Scientist: The target is a HigA family addiction module antitoxin from Sphingomonadaceae, possibly just one domain: MLVTEFLEPERLTIEQLAGDIGVPPERVASVVEGAVPMDGELDLRLSRYFRLSEGFFLRLQNQYDLLEAKRALNGALDRIVPRAA

The starting antibody Fv is: VH: EVQLVESGGGLVQPGGSLRLSCATSGYIFTNSIIHWMRQAPGKGLEWVAGIFPARGITSHNQRFMDRFTISVDKSTSTAYMQMNSLRAEDTAVYYCARHRFELIGGKLVLSGVWGQGTLVTVSS VL: DIQMTQSPSSLSASVGDRVTITCRASQDISNYLNWYQQKPGKAPKLLIYYAKKLQSGVPSRFSGSGSGTDYTLTISSLQPEDFATYYCQQANVYPYTFGQGTKVEIK

Computed backbone of the complex, before any changes:
Amino acid sequence: MLVTEFLEPERLTIEQLAGDIGVPPERVASVVEGAVPMDGELDLRLSRYFRLSEGFFLRLQNQYDLLEAKRALNGALDRIVPRAA
Amino acid sequence: EVQLVESGGGLVQPGGSLRLSCATSGYIFTNSIIHWMRQAPGKGLEWVAGIFPARGITSHNQRFMDRFTISVDKSTSTAYMQMNSLRAEDTAVYYCARHRFELIGGKLVLSGVWGQGTLVTVSS
Amino acid sequence: DIQMTQSPSSLSASVGDRVTITCRASQDISNYLNWYQQKPGKAPKLLIYYAKKLQSGVPSRFSGSGSGTDYTLTISSLQPEDFATYYCQQANVYPYTFGQGTKVEIK
């Protein structure tokens, strides 16, 4: 997502993006690789840089994580009866 | 073959200045970060600064910002570190190193090649 | 700045021994940790990056483990060429900071 939606369209390298937002390139590289999740500091730096609202990248990650969790649960949620109000 | 060669070290009096050079070859100079590290005799490693040559973007260890500045000459693929107001505690071997991440087959690969170092001795 | 503390400061071991070096960060560095080997009179050499990833050309007897603030470099069967000083380095935030080093001597 970060590569296809933000790095490739702007022709940005990992080193260039990292330098522009003031972090070591390791921080960008590991999120690009999918090895670590987005965190609050990186979201704030990236959303400022790309002129997006604060929390933009965290919200996208949350949506992705929920979809992946639903797939992994394979219908297990259907056995949970919602608590009566 | 990626090579980095430091030069410009030597003996200098306290309060003096030196300019270190890092001559690079074997890769595209502008697509990697160059970091400067130092190591005092018998001591550990300390990061001094880094530069991304394509944009001249620098990062600095705040301990050295007021006395050491870094730059590049893209036409000669050379990085420089200007050291001013040198003190005895600045006696060290100074290294430059290339830092480049590439995604190869979805895996992160780091190219972290160091030069051999150049000795700076600050002595009265 | 993130302080990096290595232990032990030095050790002596025999060829074939399992050697373990630890590195503790003053705050969570989320696996942004490198390990370097330095032989006398030589520049440091990158062994491991991102806590666990072996650099190309590094023997498989070297491995990294850990998370959060606590990280370990392991040499599974010490060889004569492994006599060196080892450094950890965090890459989570600038400035990069190194541990003080661990000198490995072969008995």

Where do they meet?

Colleague: Mainly along the target's short helices and loops from Glu15 to Val36, where charged residues surround Pro24, Pro25 and Ala29. Numbering is sequential along each chain; antibody residues carry VH or VL, and the rest are the target's. Every structure and binding verdict here is computed, not measured.

Scientist: Do you think VH Ile33 to Trp with VH Leu108 to Thr pushes affinity up or down?

Colleague: Up, by prediction, so both enter the parent sequence, the best design so far. VH Trp33 keeps the packing against Glu15 and Pro25, reaches Gly19 and hydrogen-bonds to the Glu15 backbone. VH Thr108 still meets Ala29 and adds a hydrogen bond to Glu33. Both offer a donor the old side chains lack, so either may help.

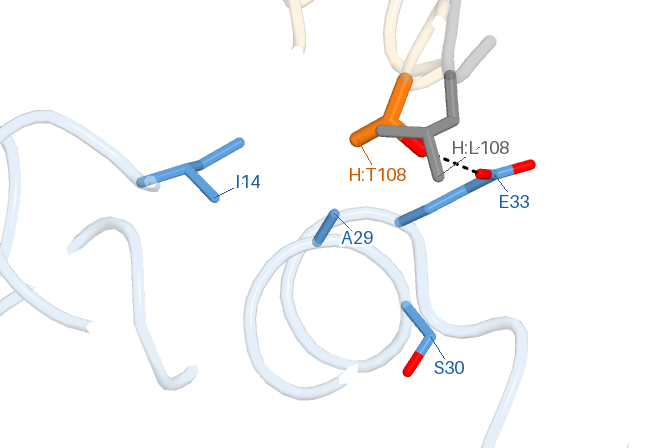
VH Leu108 to Thr, with the old side chain gray, the new one orange, and target Ile14, Ala29, Ser30 and Glu33 blue. Dashes in these pictures mark polar contacts in a single prediction; the discussion ignores those that don't recur across predictions.

Scientist: Will the target be bound less tightly after VH Phe101 to Gly and VH Gly106 to Ser?

Colleague: Yes, far less tightly in the prediction. VH Phe101 lies against Ile14, Pro25, Glu26 and Ala29, while VH Gly106 only grazes Glu33. The variant cannot be placed reliably, so blaming the missing ring is an inference.

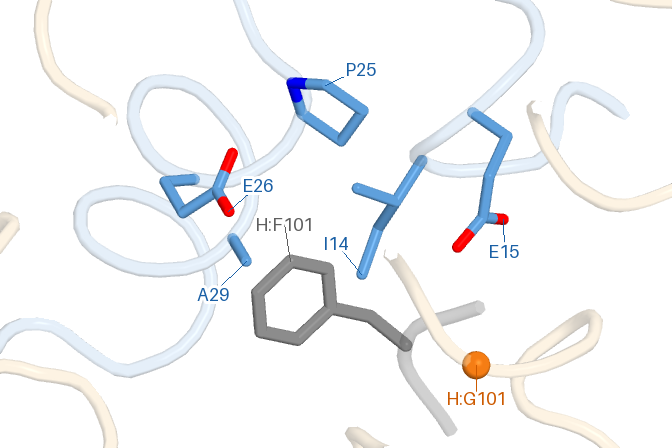
VH Phe101 to Gly, laid onto the parent's pose beside target Ile14, Pro25, Glu26 and Ala29.

Scientist: Could VH Phe101 to Val alone cost some grip?

Colleague: Yes, the predicted grip loosens, again without a trustworthy pose. Valine is hydrophobic too, but probably too short to cover the patch that the ring spans.

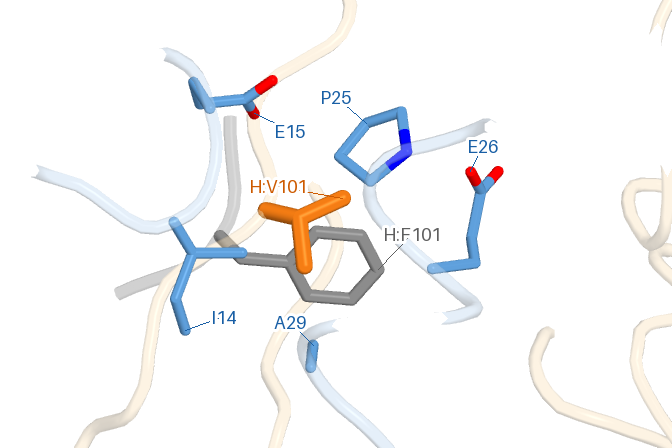
VH Phe101 to Val beside target Ile14, Pro25, Glu26 and Ala29.

Scientist: Is the VL Tyr32 to His variant worse at binding than the parent sequence?

Colleague: No, it is predicted to be better, and the change stays. Histidine keeps the Ser30 hydrogen bond and the packing against Glu26, Arg27 and Val36. The smaller ring may fit more comfortably beside Ser30, though such similar contacts leave the reason uncertain.

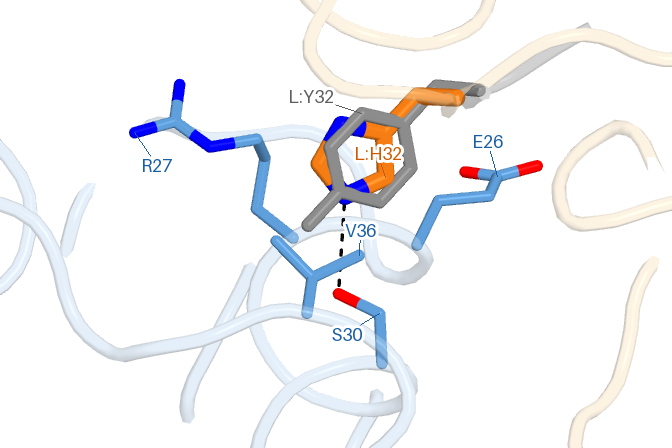
VL Tyr32 to His among target Glu26, Arg27, Ser30 and Val36.

Scientist: Which way does VL Ala51 to Thr push affinity?

Colleague: Neither way, it seems from the prediction. Neither residue makes lasting contact with the target, and the parent sequence keeps alanine.

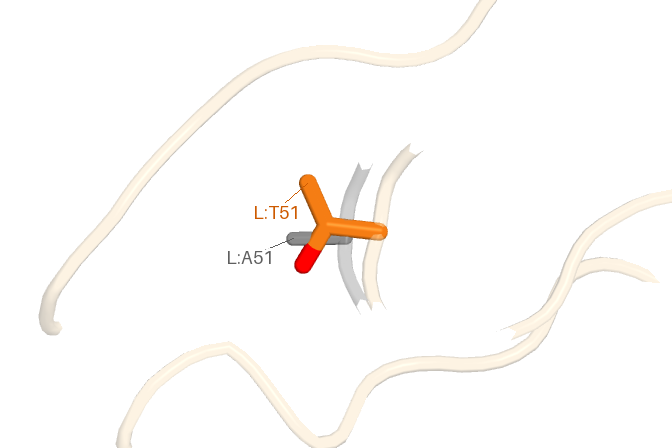
VL Ala51 to Thr, with no target residue close enough to draw.

Scientist: Is the target held less tightly after VH Ile28 to Thr, VH Phe52 to Leu, VH Ile57 to Ser and VL Val93 to Asp?

Colleague: No, more tightly as modelled, and all four carry forward. Where valine only brushes Arg27, VL Asp93 forms a salt bridge, despite the like charge of nearby Glu41. VH Leu52 still meets Glu15 and Gln16, VH Ser57 still meets Gly19, and VH Thr28 stays off the interface. The bridge is a plausible cause, but is not isolated.

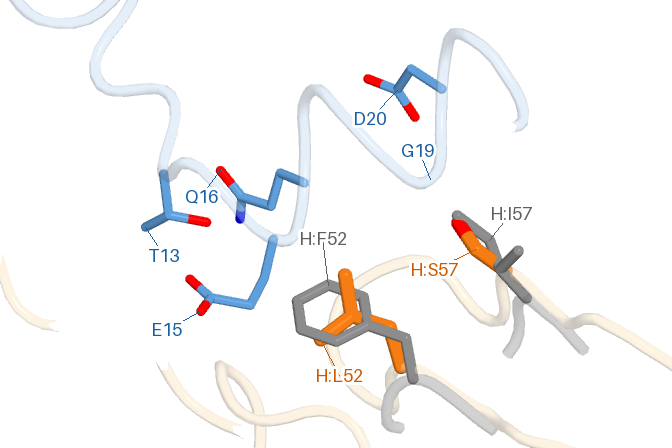
VH Phe52 to Leu and VH Ile57 to Ser near target Glu15, Gln16 and Gly19.

Scientist: Could VH Leu52 to Ile, VH Ala54 to Val, VL Ser30 to Arg and VL Tyr94 to Glu weaken the grip?

Colleague: Yes, the computed grip loosens greatly. VL Glu94 gives up the ring's packing against Val23 and Pro24, and VL Arg30 brings positive charge close to Arg27. Either could hurt. VH Ile52 keeps leucine's partners, and VH Val54 settles against Gln16.

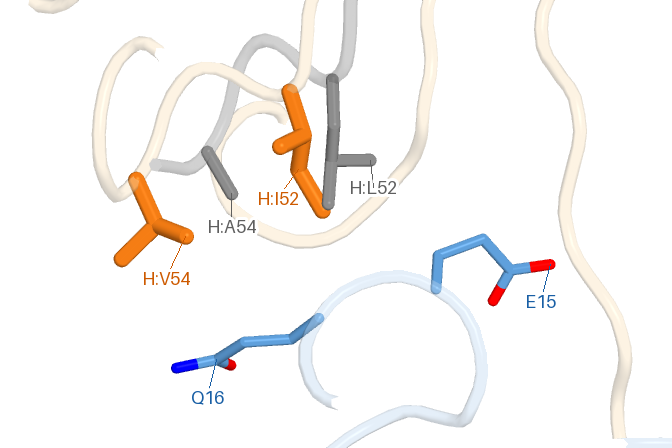
VH Leu52 to Ile and VH Ala54 to Val beside target Glu15 and Gln16.

Scientist: With VL His32 to Tyr, is binding worse than for the parent sequence?

Colleague: Yes, it is predicted to be worse. Tyrosine keeps the Ser30 hydrogen bond and trades packing against Val36 for Arg27 and Ser30. That hardly explains the loss, but histidine is now favored in two backgrounds.

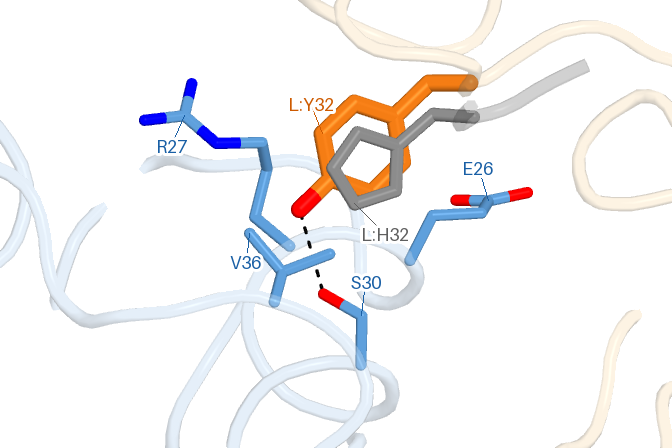
VL His32 to Tyr among target Glu26, Arg27, Ser30 and Val36.

Scientist: Do VH Trp33 to Asn, VH Ala54 to Ser, VL Tyr50 to Phe and VL Tyr94 to Asn move affinity up or down?

Colleague: Down, in the prediction. VH Asn33 loses Gly19, Pro25 and the bond to the Glu15 backbone, and VL Asn94 scarcely reaches Pro24. VL Phe50 still packs but cannot bond to the Ser30 backbone. A new hydrogen bond from VH Ser54 to Gln16 apparently cannot compensate.

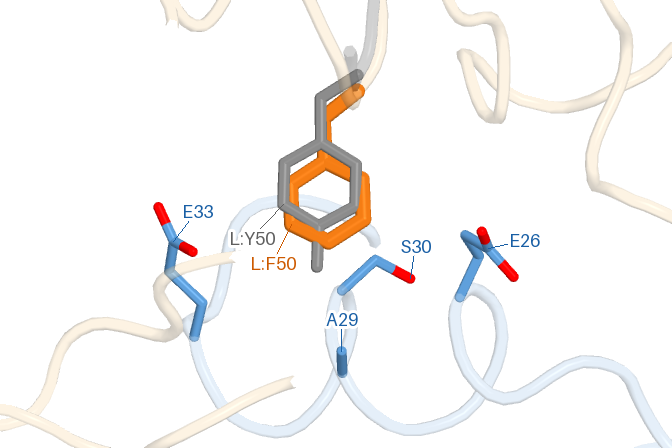
VL Tyr50 to Phe near target Glu26, Ala29, Ser30 and Glu33.

Scientist: Will binding be less tight after VH Arg100 to Glu, VH Thr108 to Asn, VL Asn34 to Val and VL Asn92 to His?

Colleague: No, about equally tight as computed, so the parent sequence stands. VH Glu100 loses the Glu15 salt bridge, and VL Val34 loses a faint touch on Glu26. VH Asn108 still hydrogen-bonds to Glu33, and VL His92 keeps its backbone bond to Arg27 while adding packing. The bridge may be dispensable, or its loss offset.

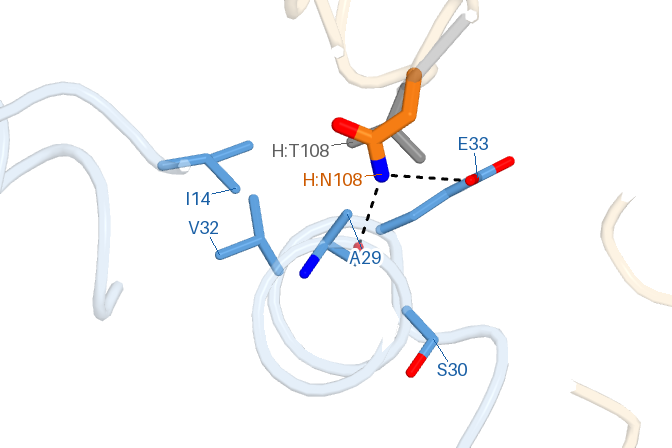
VH Thr108 to Asn near target Ile14, Ala29 and Glu33.

Scientist: Might VH Trp33 to Asn, VL His32 to Met, VL Tyr50 to Val and VL Tyr94 to Met cost some grip?

Colleague: Yes, the modelled grip loosens a great deal. VH Asn33 retains only packing against Glu15, VL Met32 and VL Val50 lose the hydrogen bonds to Ser30, and VL Met94 has no stable partner. The Arg27 salt bridge also goes. Removing four rings probably leaves too little surface matched to the target.

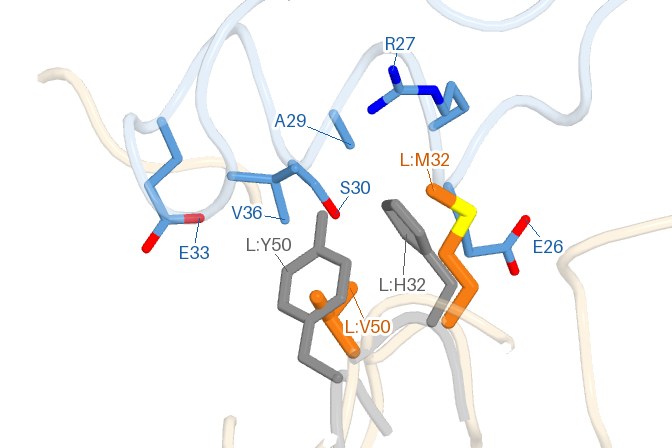
VL His32 to Met and VL Tyr50 to Val near target Glu26, Arg27, Ala29 and Ser30.

Scientist: Is a variant with VH Leu52 to Asn, VH Ser57 to Val, VL Tyr50 to Leu and VL Tyr94 to Met a worse binder than the parent sequence?

Colleague: Yes, far worse by prediction. The VH changes give up their packing against Glu15, Gln16 and Gly19. VL Leu50 meets Glu26 instead of Ala29 and Ser30, and VL Met94 holds Pro24 but not Val23. With losses on both chains, no single change can be blamed.

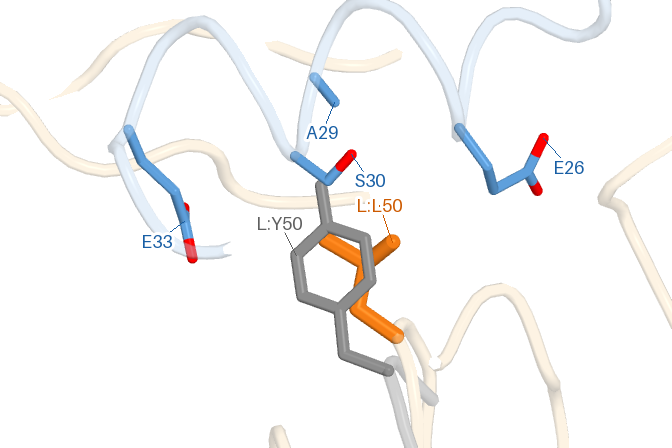
VL Tyr50 to Leu near target Glu26, Ala29, Ser30 and Glu33.

Scientist: What is your view of VH Arg55 to Ala, VL Tyr50 to Ile, VL Asn92 to Ser and VL Tyr94 to Trp: affinity up or down?

Colleague: Neither, the prediction suggests, and none is kept. VH Ala55 loses the Asp20 salt bridge, and VL Ile50 retains only packing against Ser30. VL Ser92 preserves the backbone bond to Arg27. VL Trp94 covers Val23, Pro24 and now Pro25; aromatic faces suit proline rings, which may balance the losses.

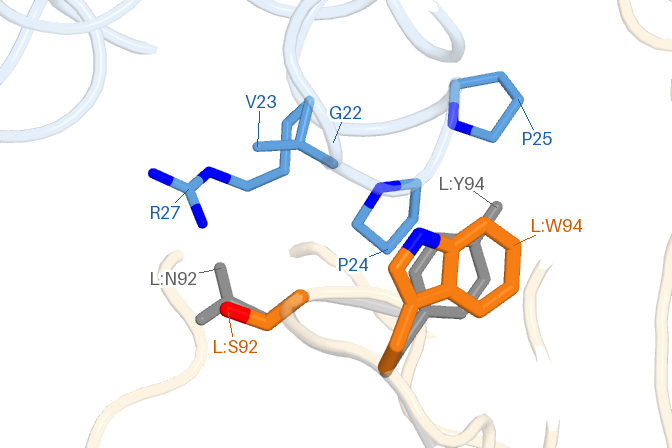
VL Tyr94 to Trp and VL Asn92 to Ser near target Val23, Pro24, Pro25 and Arg27.

Scientist: Will the target be bound less tightly after VH Thr58 to Ile and VH His99 to Tyr?

Colleague: No, about as tightly in the model, so neither is adopted. VH Tyr99 gives up histidine's Pro25 packing and Glu26 hydrogen bond and merely skims Glu15, while VH position 58 stays out of contact. The contacts do not explain why this costs nothing apparent.

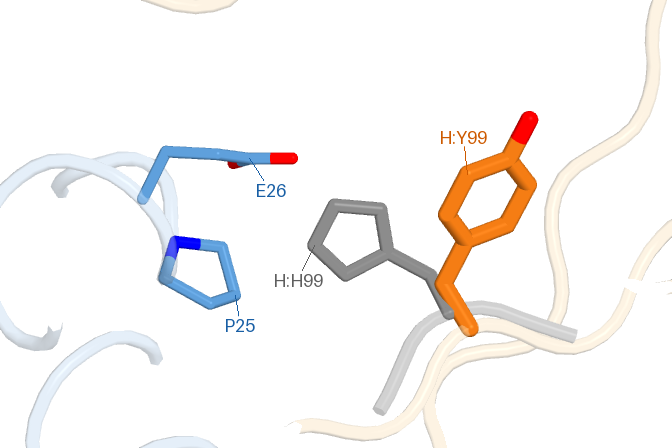
VH His99 to Tyr beside target Pro25 and Glu26.

Scientist: Could VL Tyr50 to Lys and VL Tyr96 to Arg loosen the grip?

Colleague: Yes, it is predicted to loosen. VL Lys50 forms a salt bridge with Glu33 and VL Arg96 with Glu26, but the tyrosines' hydrogen bonds and packing around Pro24, Glu26, Ala29 and Ser30 disappear. Charged groups must shed water to pair, so the bridges may not repay what the rings provide.

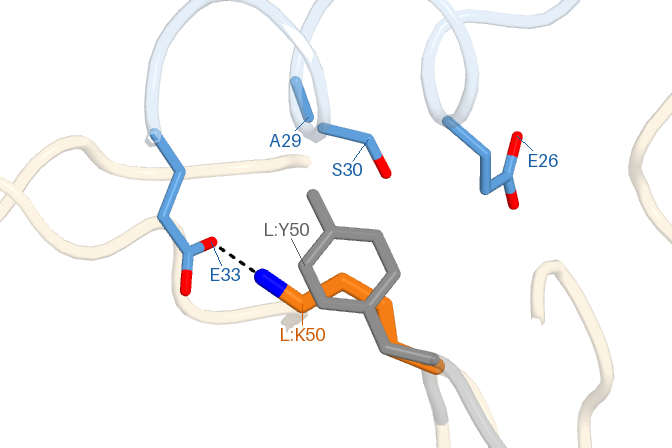
VL Tyr50 to Lys near target Glu26, Ala29, Ser30 and Glu33.

Scientist: Does the VH Val109 to Thr variant bind worse than the parent sequence?

Colleague: No, it is computed to be about equivalent. Neither of these similarly shaped side chains engages the target steadily, and the parent sequence is unchanged.

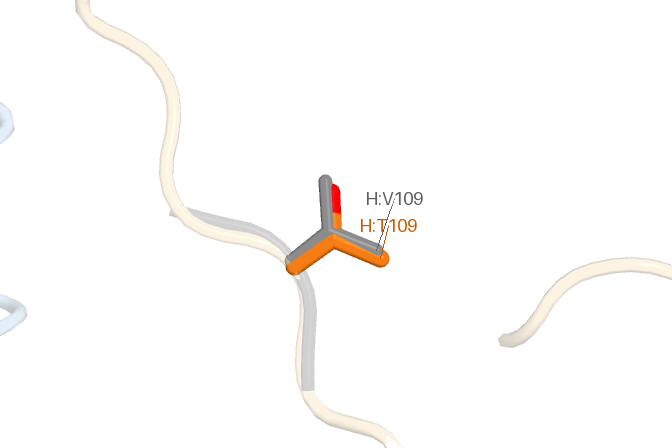
VH Val109 to Thr, with no target residue close enough to draw.

Scientist: Would you say VH His99 to Tyr, VH Val109 to Thr, VL Tyr50 to Phe and VL Ala51 to Thr push affinity up or down?

Colleague: Up, by prediction, and all four are kept. VL Phe50 leaves Ala29 and loses the Ser30 backbone bond, but rests against Ser30, Ala35 and Val36, a largely nonpolar patch that may suit it. VH Tyr99 again loses histidine's contacts, and neither threonine engages the target. Each change appears earlier in a variant that brings no gain, so the benefit may depend on their context.

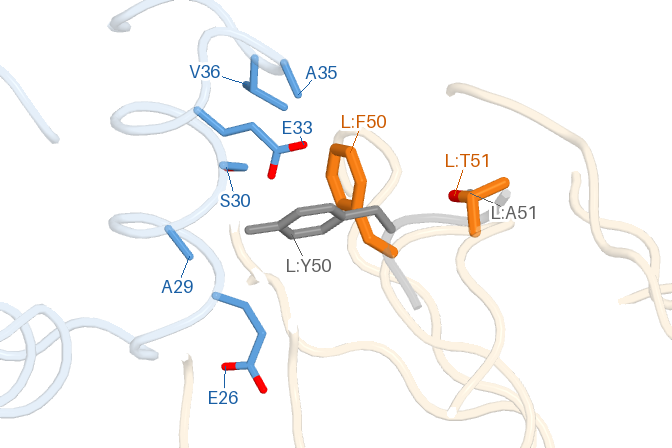
VL Tyr50 to Phe and VL Ala51 to Thr near target Ala29, Ser30, Ala35 and Val36.

Scientist: Which design is best overall?

Colleague: That last variant, which has a confidently modelled interface and is predicted to bind far better than the start: VH: EVQLVESGGGLVQPGGSLRLSCATSGYTFTNSWIHWMRQAPGKGLEWVAGILPARGSTSHNQRFMDRFTISVDKSTSTAYMQMNSLRAEDTAVYYCARYRFELIGGKTTLSGVWGQGTLVTVSS VL: DIQMTQSPSSLSASVGDRVTITCRASQDISNHLNWYQQKPGKAPKLLIYFTKKLQSGVPSRFSGSGSGTDYTLTISSLQPEDFATYYCQQANDYPYTFGQGTKVEIK

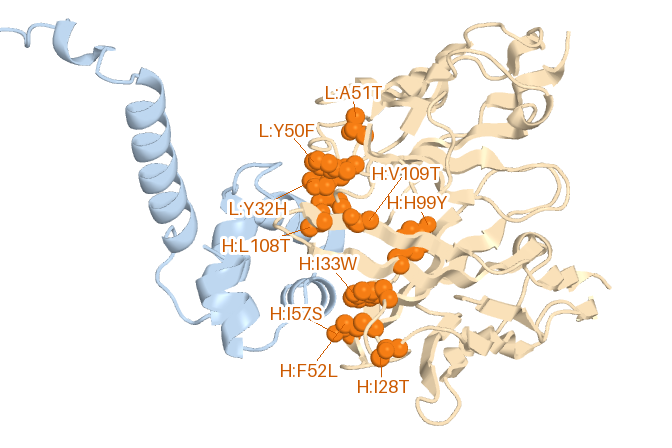
The whole final complex, with the target pale blue, the binder pale orange and side chains that differ from the start as orange spheres.

Scientist: So what does this target want from a binder?

Colleague: The predictions favor aromatic rings over its prolines and neighboring nonpolar surface: VH Phe101 across Ile14, Pro25 and Ala29, VH Trp33 over Gly19 and Pro25, and VL Tyr94, or perhaps tryptophan, on Val23 and Pro24. They also favor histidine over tyrosine at VL position 32, beside Ser30. Single changes support VH Phe101 and VL His32; the other preferences are inferred from combinations.

Around that core, the favored design packs VH Leu52 against Glu15 and Gln16, and VL Phe50 against Ala35 and Val36. It offers hydrogen bonds from VL Tyr96 to Glu26 and VH Thr108 to Glu33, and an acid, VL Asp93, to Arg27. VH Arg55, VH Arg100 and VL Lys53 pair with Asp20, Glu15 and Glu33, although variants lacking either arginine hold level.

The predictions argue against shrinking VH Phe101, and against combinations that remove the rings of VH Trp33 or VL Tyr94, put positive charge beside Arg27, or trade aromatic packing for salt bridges.